# Side-chain replacements in a nanobody against an L7Ae-family protein

The starting design was a 118-residue nanobody (VHH), modelled with both its complementarity-determining regions (CDRs) and one face of its framework against the ribosomal protein L7Ae/L30e/S12e/Gadd45 from Thermoanaerobacteraceae. All structures and binding effects described here were computed, and none was measured.

Target sequence: MSGIRSVRQYLGLGQRAGQVVSGDFVVRVKLRKKEAHLVIVAGDAAASTVRDIERLAKHASVPVVKFGTKMELGSALGRSPRAVVAVLNKPLADRILEILGGTKGE

Starting binder sequence: EVQLVESGGGLVQPGGSLTLSCAASGFTSSITMDAWYRQAPGKKRELVAAIAYNGVTRYMDSVKGRFTISRDNAKNSVYLQMNSLRAEDTAVYYCARIDLSSSPRFSWGQGTLVTVSS

Co-folded model of the target and the binder:
Amino acid sequence: MSGIRSVRQYLGLGQRAGQVVSGDFVVRVKLRKKEAHLVIVAGDAAASTVRDIERLAKHASVPVVKFGTKMELGSALGRSPRAVVAVLNKPLADRILEILGGTKGE
Amino acid sequence: EVQLVESGGGLVQPGGSLTLSCAASGFTSSITMDAWYRQAPGKKRELVAAIAYNGVTRYMDSVKGRFTISRDNAKNSVYLQMNSLRAEDTAVYYCARIDLSSSPRFSWGQGTLVTVSS
């Protein structure tokens, strides 16, 4: 489970640095403005929300990954449960994608 | 049980090409990200290429334009086409899959060695 804790830490740091946003409406705005570099959707997010975000993100050439629960994503950001999170900083997004593969051979 | 088996590695001259394959079995869900990582001796593992749940691809800067990740859901397989290979690409390459609907949540294979040498 080390990958989950690392993603939580990066999301929290990103939130404090203004490099992460959350919530359906604001994430859609950032995608339309081409400001997002990664979208994370909670594994328990509503199917309609996921479907809409996936389409918008694909049009903007932004990867979408499913990771965590609404509660876990919200907690990482100091917010109520969040179905959708967008990462606005490319180096941060790349680092999160790297650690999502976990640690080989722990 | 989830298994990932890499193949296609080998010895190749600079400028050459290889296709890496990753056969997946035991998965029951398609809500995944698939990726290729590599690790050279004495170096940390690094992400080479990823194909996200929504099909969008990402590449590390040094391989953009030379490597292509693809996924064939019918064959439950992931590929990495590697062109214009350089000595710096020498590493053990690992296929990885993130699957929120199964345990373990992170899976990767045993690796396949790619050596680029004159």

Residues are numbered sequentially along each chain, without an antibody numbering scheme.

The binder's CDR2 lay along a target loop and strand running from Ser61 to Lys66, with binder Ala52, Asn54, Val56 and Arg58 gathered around target Pro63. Framework residues Tyr37, Arg45, Leu47 and Trp108, together with Ile98 and Phe106 of CDR3, covered a helix end and the following loop, from target Leu97 to Lys104. Each variant was made from the best design so far, the incumbent, and compared with it.

## CDR1 and CDR2

The Ile31→Phe variant was predicted to be a far weaker binder than the incumbent. Ile31, in CDR1, had no steady target contact, yet with the larger aromatic side chain the binder could not be placed confidently. The contacts did not explain the loss.

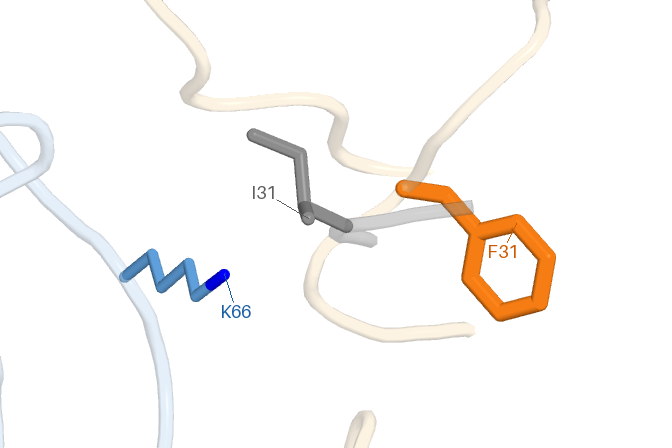
Ile31→Phe near target Lys66, with the old side chain in gray, the new one in orange and the target in blue. The close-ups each come from a single predicted structure, whose polar contacts are dashed; the text goes by what most predictions agree on, which may be fewer bonds.

For Val56→Gln, in CDR2, predicted binding worsened sharply. Valine had rested against target Ser61, Val62 and Pro63, whereas glutamine gave no reliable model of the complex. A longer, flexible side chain with a polar tip may have been a poor substitute for valine's compact shape against this loop.

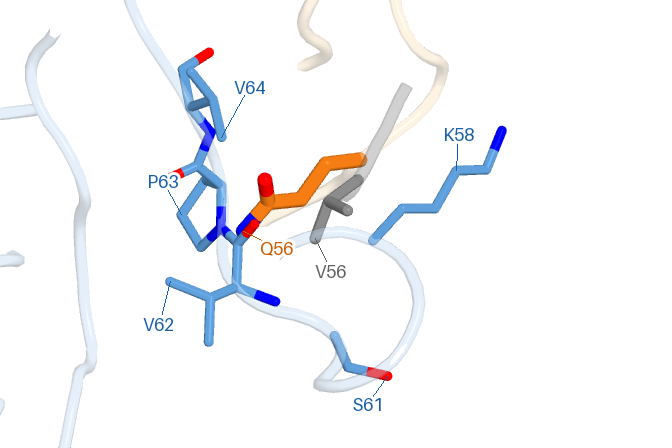
Val56→Gln laid onto the earlier design's pose, with target Lys58 and Ser61 to Val64.

Once Val56→Ile was made, the modelled interaction was about as strong as before. Isoleucine kept valine's loop contacts and also reached target Lys58. Elsewhere, binder Leu100 gained contact with target Leu100, while binder Met33 and Tyr37 lost their packing against target Val65 and Gly101, respectively. Isoleucine, like valine, branches at the β-carbon next to the backbone, which probably preserved the fit. The starting design remained the incumbent.

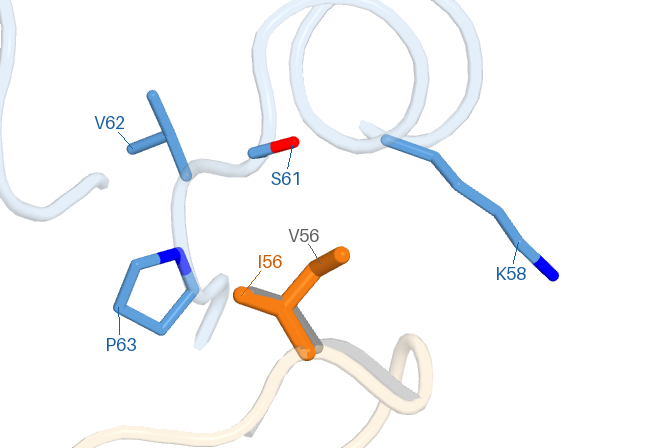
Val56→Ile with target Lys58, Ser61, Val62 and Pro63.

## The CDR3 loop

With Leu100→Phe, the binder was predicted to bind the target better. Leucine had touched target Lys66 and Phe67. Phenylalanine kept only the Lys66 contact, and binder Met33 no longer met target Val65. A flat ring may lie well along the hydrocarbon part of a lysine, although the contacts alone did not account for the gain. This variant became the incumbent, and Phe100 was carried forward.

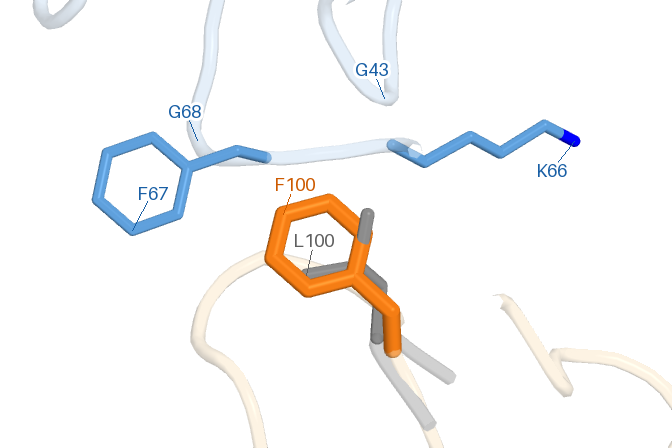
Leu100→Phe with target Gly43, Lys66, Phe67 and Gly68.

Edited by Ser103→Gly, the binder was expected to hold the target about as strongly as before. Neither residue made steady contact from this CDR3 position, so removing the side chain and loosening the backbone apparently mattered little. The incumbent kept Ser103.

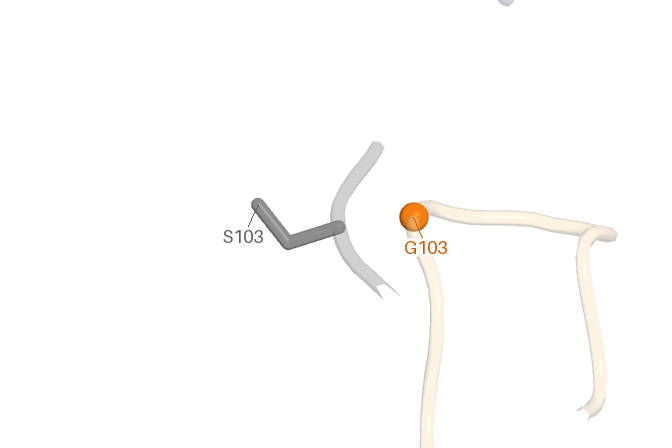
Ser103→Gly with the old binder laid onto the new pose and no target residue close enough to draw.

## CDR2 along the target's loop and strand

The Tyr53→Val variant was computed to be a much weaker binder than the incumbent. Tyrosine had spanned target Glu54, in a helix, and Val64 and Lys66, in the neighbouring strand. With valine, no trustworthy binding arrangement emerged. Its short side chain probably could not bridge the two elements as the ring had.

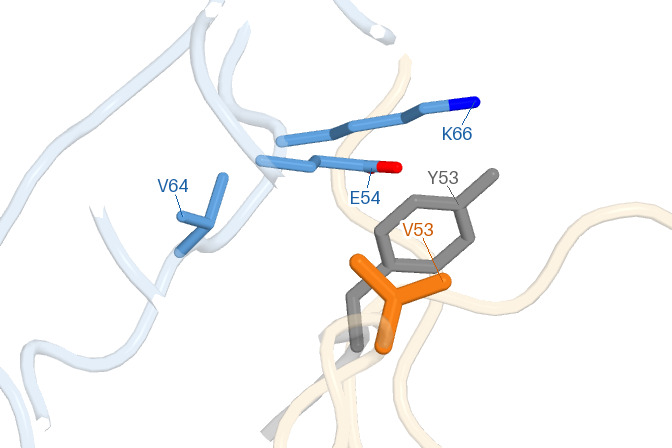
Tyr53→Val with target Glu54, Val64 and Lys66.

For Ala52→Leu, the consequence was a steep fall in predicted binding. Alanine's methyl group had sat directly against target Pro63, and leucine left the binder's placement uncertain. The likely cause was crowding: where two surfaces already meet across a methyl group, extra hydrophobic bulk can push them apart.

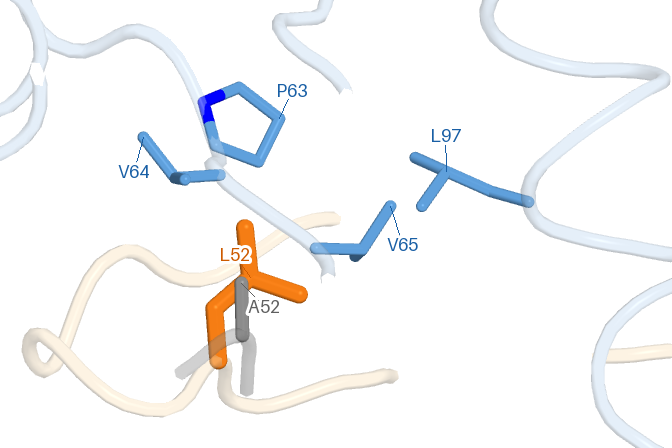
Ala52→Leu laid onto the earlier design's pose, with target Pro63, Val64, Val65 and Leu97.

Once Val56→Met was made, the modelled interaction was severely undermined. Methionine touched target Lys58, Ser61, Val62 and Pro63, just as valine did in the incumbent, so the contacts offered no explanation. One possibility is that a flexible, unbranched chain reached the same neighbours without fitting them as snugly.

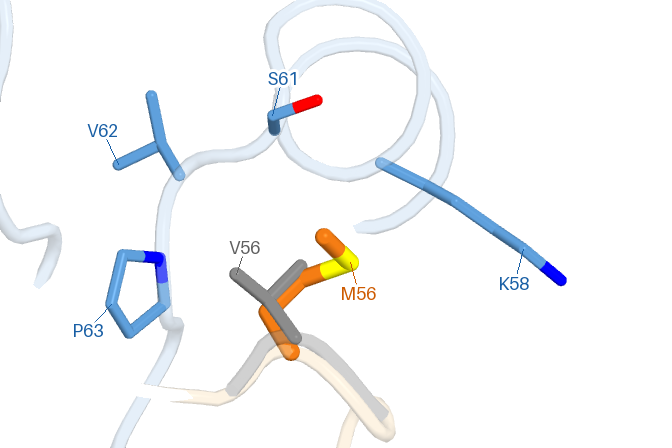
Val56→Met with target Lys58, Ser61, Val62 and Pro63.

With Val56→Leu, the binder was predicted to bind far worse. Valine's packing against target Lys58 and the Ser61 to Pro63 loop gave way to a complex that could not be modelled with confidence. Leucine has the same atoms as the tolerated isoleucine but branches one carbon farther out, which suggested that hydrophobicity here had to come with the proper shape.

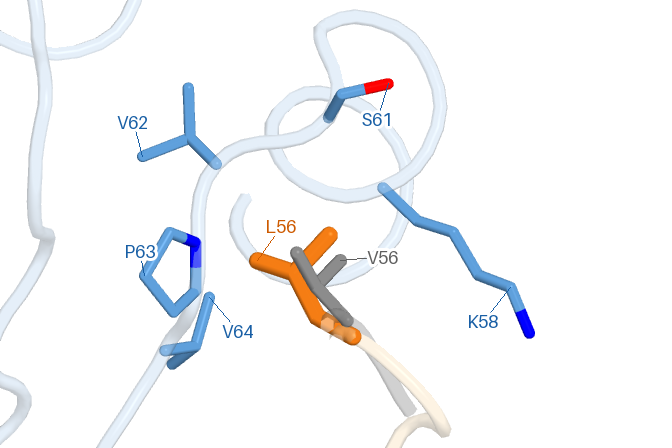
Val56→Leu laid onto the earlier design's pose, with target Lys58 and Ser61 to Val64.

Edited by Arg58→Leu, the binder was expected to hold the target much less strongly. Arginine had lain across target Pro63 and Leu97, linking the loop to the helix, and the leucine variant found no dependable position on the target. Arginine offers a long packing surface as well as a charge, and leucine may have lacked the reach, the polar tip or both.

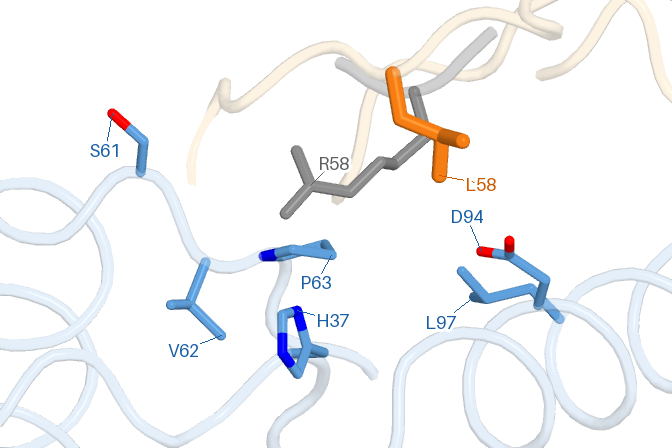
Arg58→Leu with target His37, Ser61 to Pro63, Asp94 and Leu97.

The Val56→Trp variant was predicted to be a far weaker binder than the incumbent. Valine had nestled against target Lys58 and the adjoining loop, but tryptophan yielded no convincing complex, perhaps because its double ring was too large. Of the residues tried here, only β-branched valine and isoleucine sustained predicted binding.

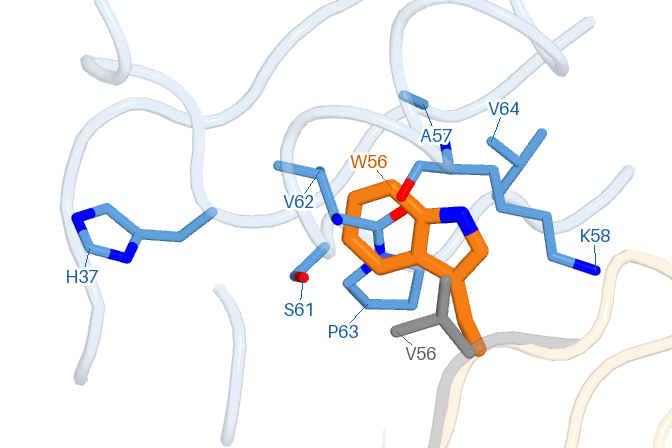
Val56→Trp laid onto the earlier design's pose, with target His37, Ala57, Lys58 and Ser61 to Val64.

For Tyr53→Thr, computed binding worsened greatly. Tyrosine had covered target Glu54, Val64 and Lys66, and with threonine the binding geometry was unresolved. Threonine retains a hydroxyl group but is about the size of valine. Their shared outcome pointed to a need for the ring's length and surface, whatever the polarity of the substitute.

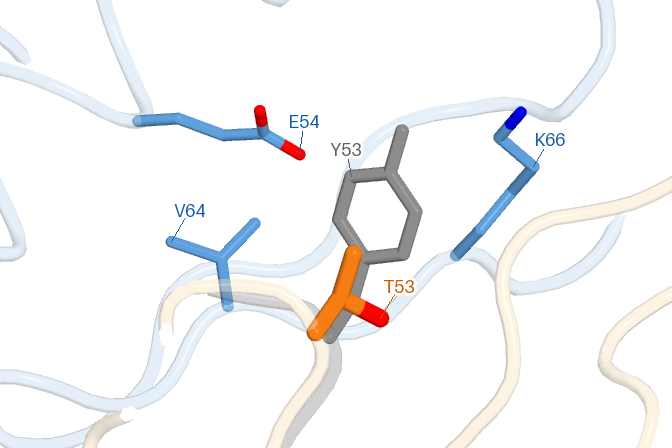
Tyr53→Thr with target Glu54, Val64 and Lys66.

## Across the three CDRs

Once Thr32→Trp was made in CDR1, the predicted interaction was greatly weakened. Threonine had no persistent partner on the target, and the tryptophan variant could not be positioned reliably, so no particular lost contact explained the result. The bulky ring may have disturbed the binder's own loops.

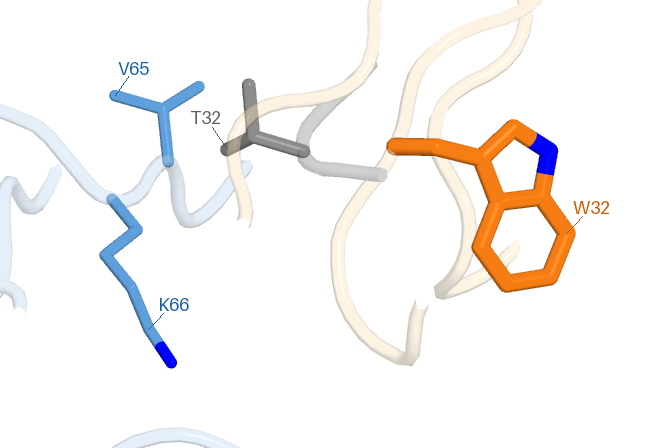
Thr32→Trp with target Val65 and Lys66.

With Ile98→Phe, in CDR3, the binder was modelled as binding far worse. Isoleucine had rested on target Gly101 at the helix end, whereas phenylalanine produced no credible placement. Glycine has no side chain, so its partner packs directly against the backbone, and a large rigid ring may not have suited that close approach.

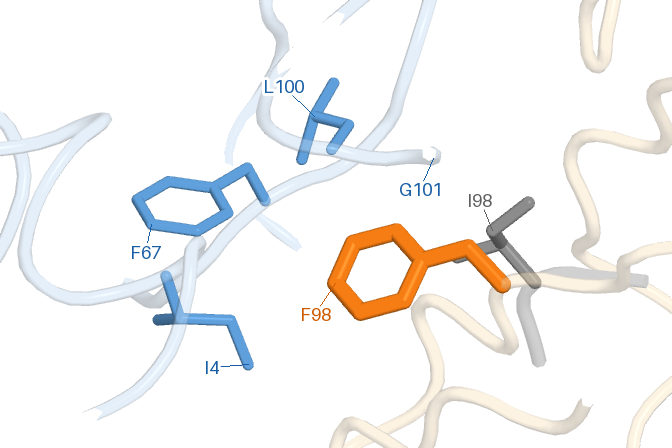
Ile98→Phe with target Ile4, Phe67, Leu100 and Gly101.

Edited by Ile98→Leu, the binder was expected to bind much less strongly. Leucine met target Leu100 instead of Gly101. Binder Phe100 gained contact with target Gly43, but binder Leu47 lost its packing against target Leu97, and binder Trp108 lost its hydrogen bond to the backbone of target Gly101. Moving a single branch point seemed enough to unsettle the framework's contacts along the helix.

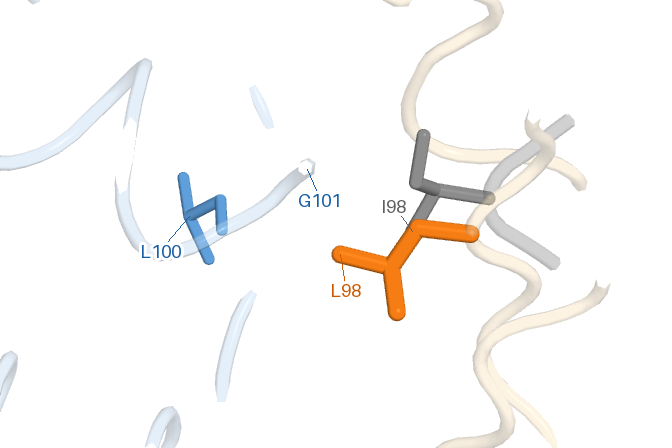
Ile98→Leu with target Leu100 and Gly101.

The Asn54→Asp variant was predicted to be a much weaker binder than the incumbent. This CDR2 asparagine had hydrogen-bonded to the backbone of target Val62 and Val64 and pressed against Pro63 and Val64. Aspartate made no steady contact, and the binder sat differently. The two side chains are alike in shape, but aspartate trades the amide's hydrogen-bond donor for a negative charge, which backbone carbonyl oxygens would probably repel.

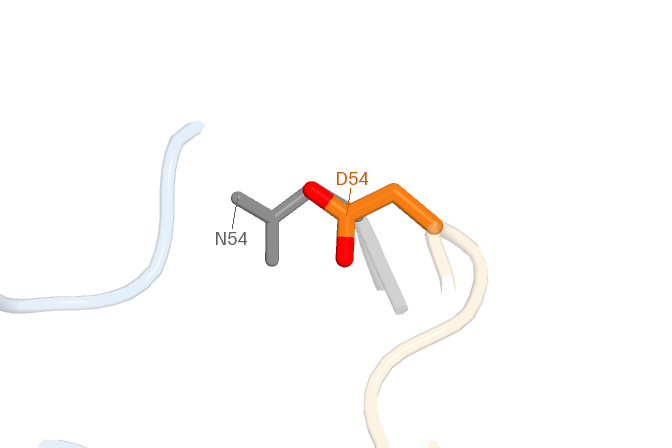
Asn54→Asp with the old binder laid onto the new pose and no target residue close enough to draw.

## CDR3 against the target's Gly101

For Phe106→Ser, predicted binding improved. Phenylalanine had lain over target Leu100, Gly101 and Gly102. Serine touched only Gly101 but formed a hydrogen bond to its backbone. Helix ends expose backbone groups that lack partners within the helix, so a small hydroxyl side chain plausibly suited this spot better than a broad nonpolar ring. The variant, carrying Phe100 and Ser106, became the incumbent.

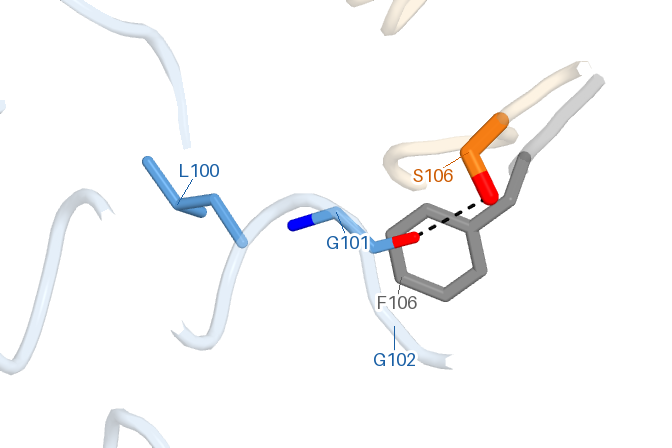
Phe106→Ser with target Leu100, Gly101 and Gly102.

Once Ile98→Asp was made, the computed interaction was badly undermined. Isoleucine had packed against target Gly101, whereas aspartate only grazed target Leu100 and Lys104, and the binder shifted. Binder Thr32 gained packing and a hydrogen bond at target Lys66, and binder Tyr37 moved its packing from target Glu98 to Gly101. Hydrogen bonds were lost between binder Arg45 and the target Gly102 backbone, and between the binder Leu47 backbone and target Glu98. A negative charge was probably unwelcome beside the carbonyls of the helix end.

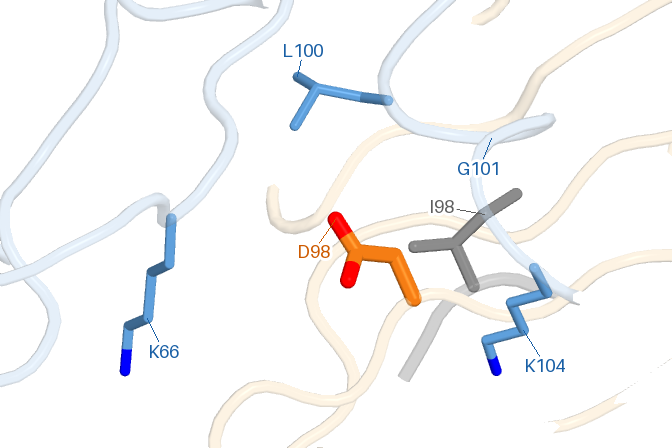
Ile98→Asp with target Lys66, Leu100, Gly101 and Lys104.

With Ile98→Asn, the binder was predicted to bind worse, though the loss was smaller than with aspartate. Asparagine left target Gly101 to pack against target Leu100 and hydrogen-bond to its backbone. Binder Tyr53 gained a backbone-to-backbone hydrogen bond with target Val64, and binder Phe100 reached target Gly43. However, binder Tyr37 again moved its packing, and binder Arg45 and Leu47 lost the same hydrogen bonds. A neutral amide seemed easier to accommodate than a charge, but no match for isoleucine's fit. The incumbent kept Ile98.

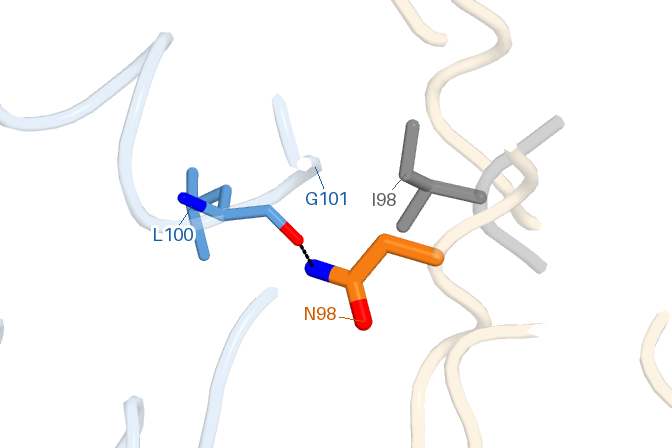
Ile98→Asn with target Leu100 and Gly101.

## The whole interface

The best design overall was Leu100→Phe + Phe106→Ser. It was predicted to bind far better than the starting design, and its interface was modelled with confidence.

Final binder sequence: EVQLVESGGGLVQPGGSLTLSCAASGFTSSITMDAWYRQAPGKKRELVAAIAYNGVTRYMDSVKGRFTISRDNAKNSVYLQMNSLRAEDTAVYYCARIDFSSSPRSSWGQGTLVTVSS

In this model, binder Phe100 lay against target Val65 and Lys66, while binder Tyr37, Ser106 and Trp108 all hydrogen-bonded to the backbone of target Gly101. Binder Tyr53 made a hydrogen bond to target Glu54, and binder Asp61 formed a salt bridge with target Lys90.

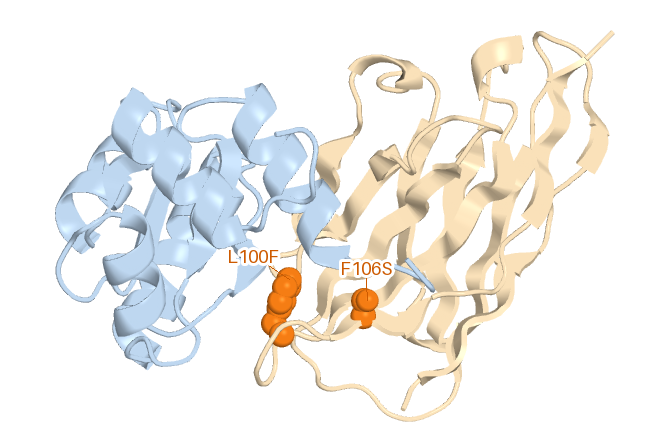
The whole final complex, with the target in pale blue, the binder in pale orange and the side chains that differ from the start as orange spheres.

## What this target wants from a binder

Around target Pro63, the predictions favored a closely fitted CDR2: a small residue at 52, a tyrosine ring at 53, an amide able to donate hydrogen bonds at 54, β-branched valine or isoleucine at 56, and a long arginine at 58. Beside target Lys66, they preferred phenylalanine to leucine at binder position 100.

Around target Gly101, they favored isoleucine at binder position 98 and a small hydrogen-bonding serine at 106. Binder framework residues Tyr37, Arg45, Leu47 and Trp108 supported this patch in the models, although none was tested by replacement.

The predictions argued against added bulk at binder positions 31, 32 and 52, shorter side chains at 53 and 58, and negative charge at 54 and 98. They also argued against treating hydrophobic residues as interchangeable: at 56 and 98, even leucine brought a large loss in predicted binding.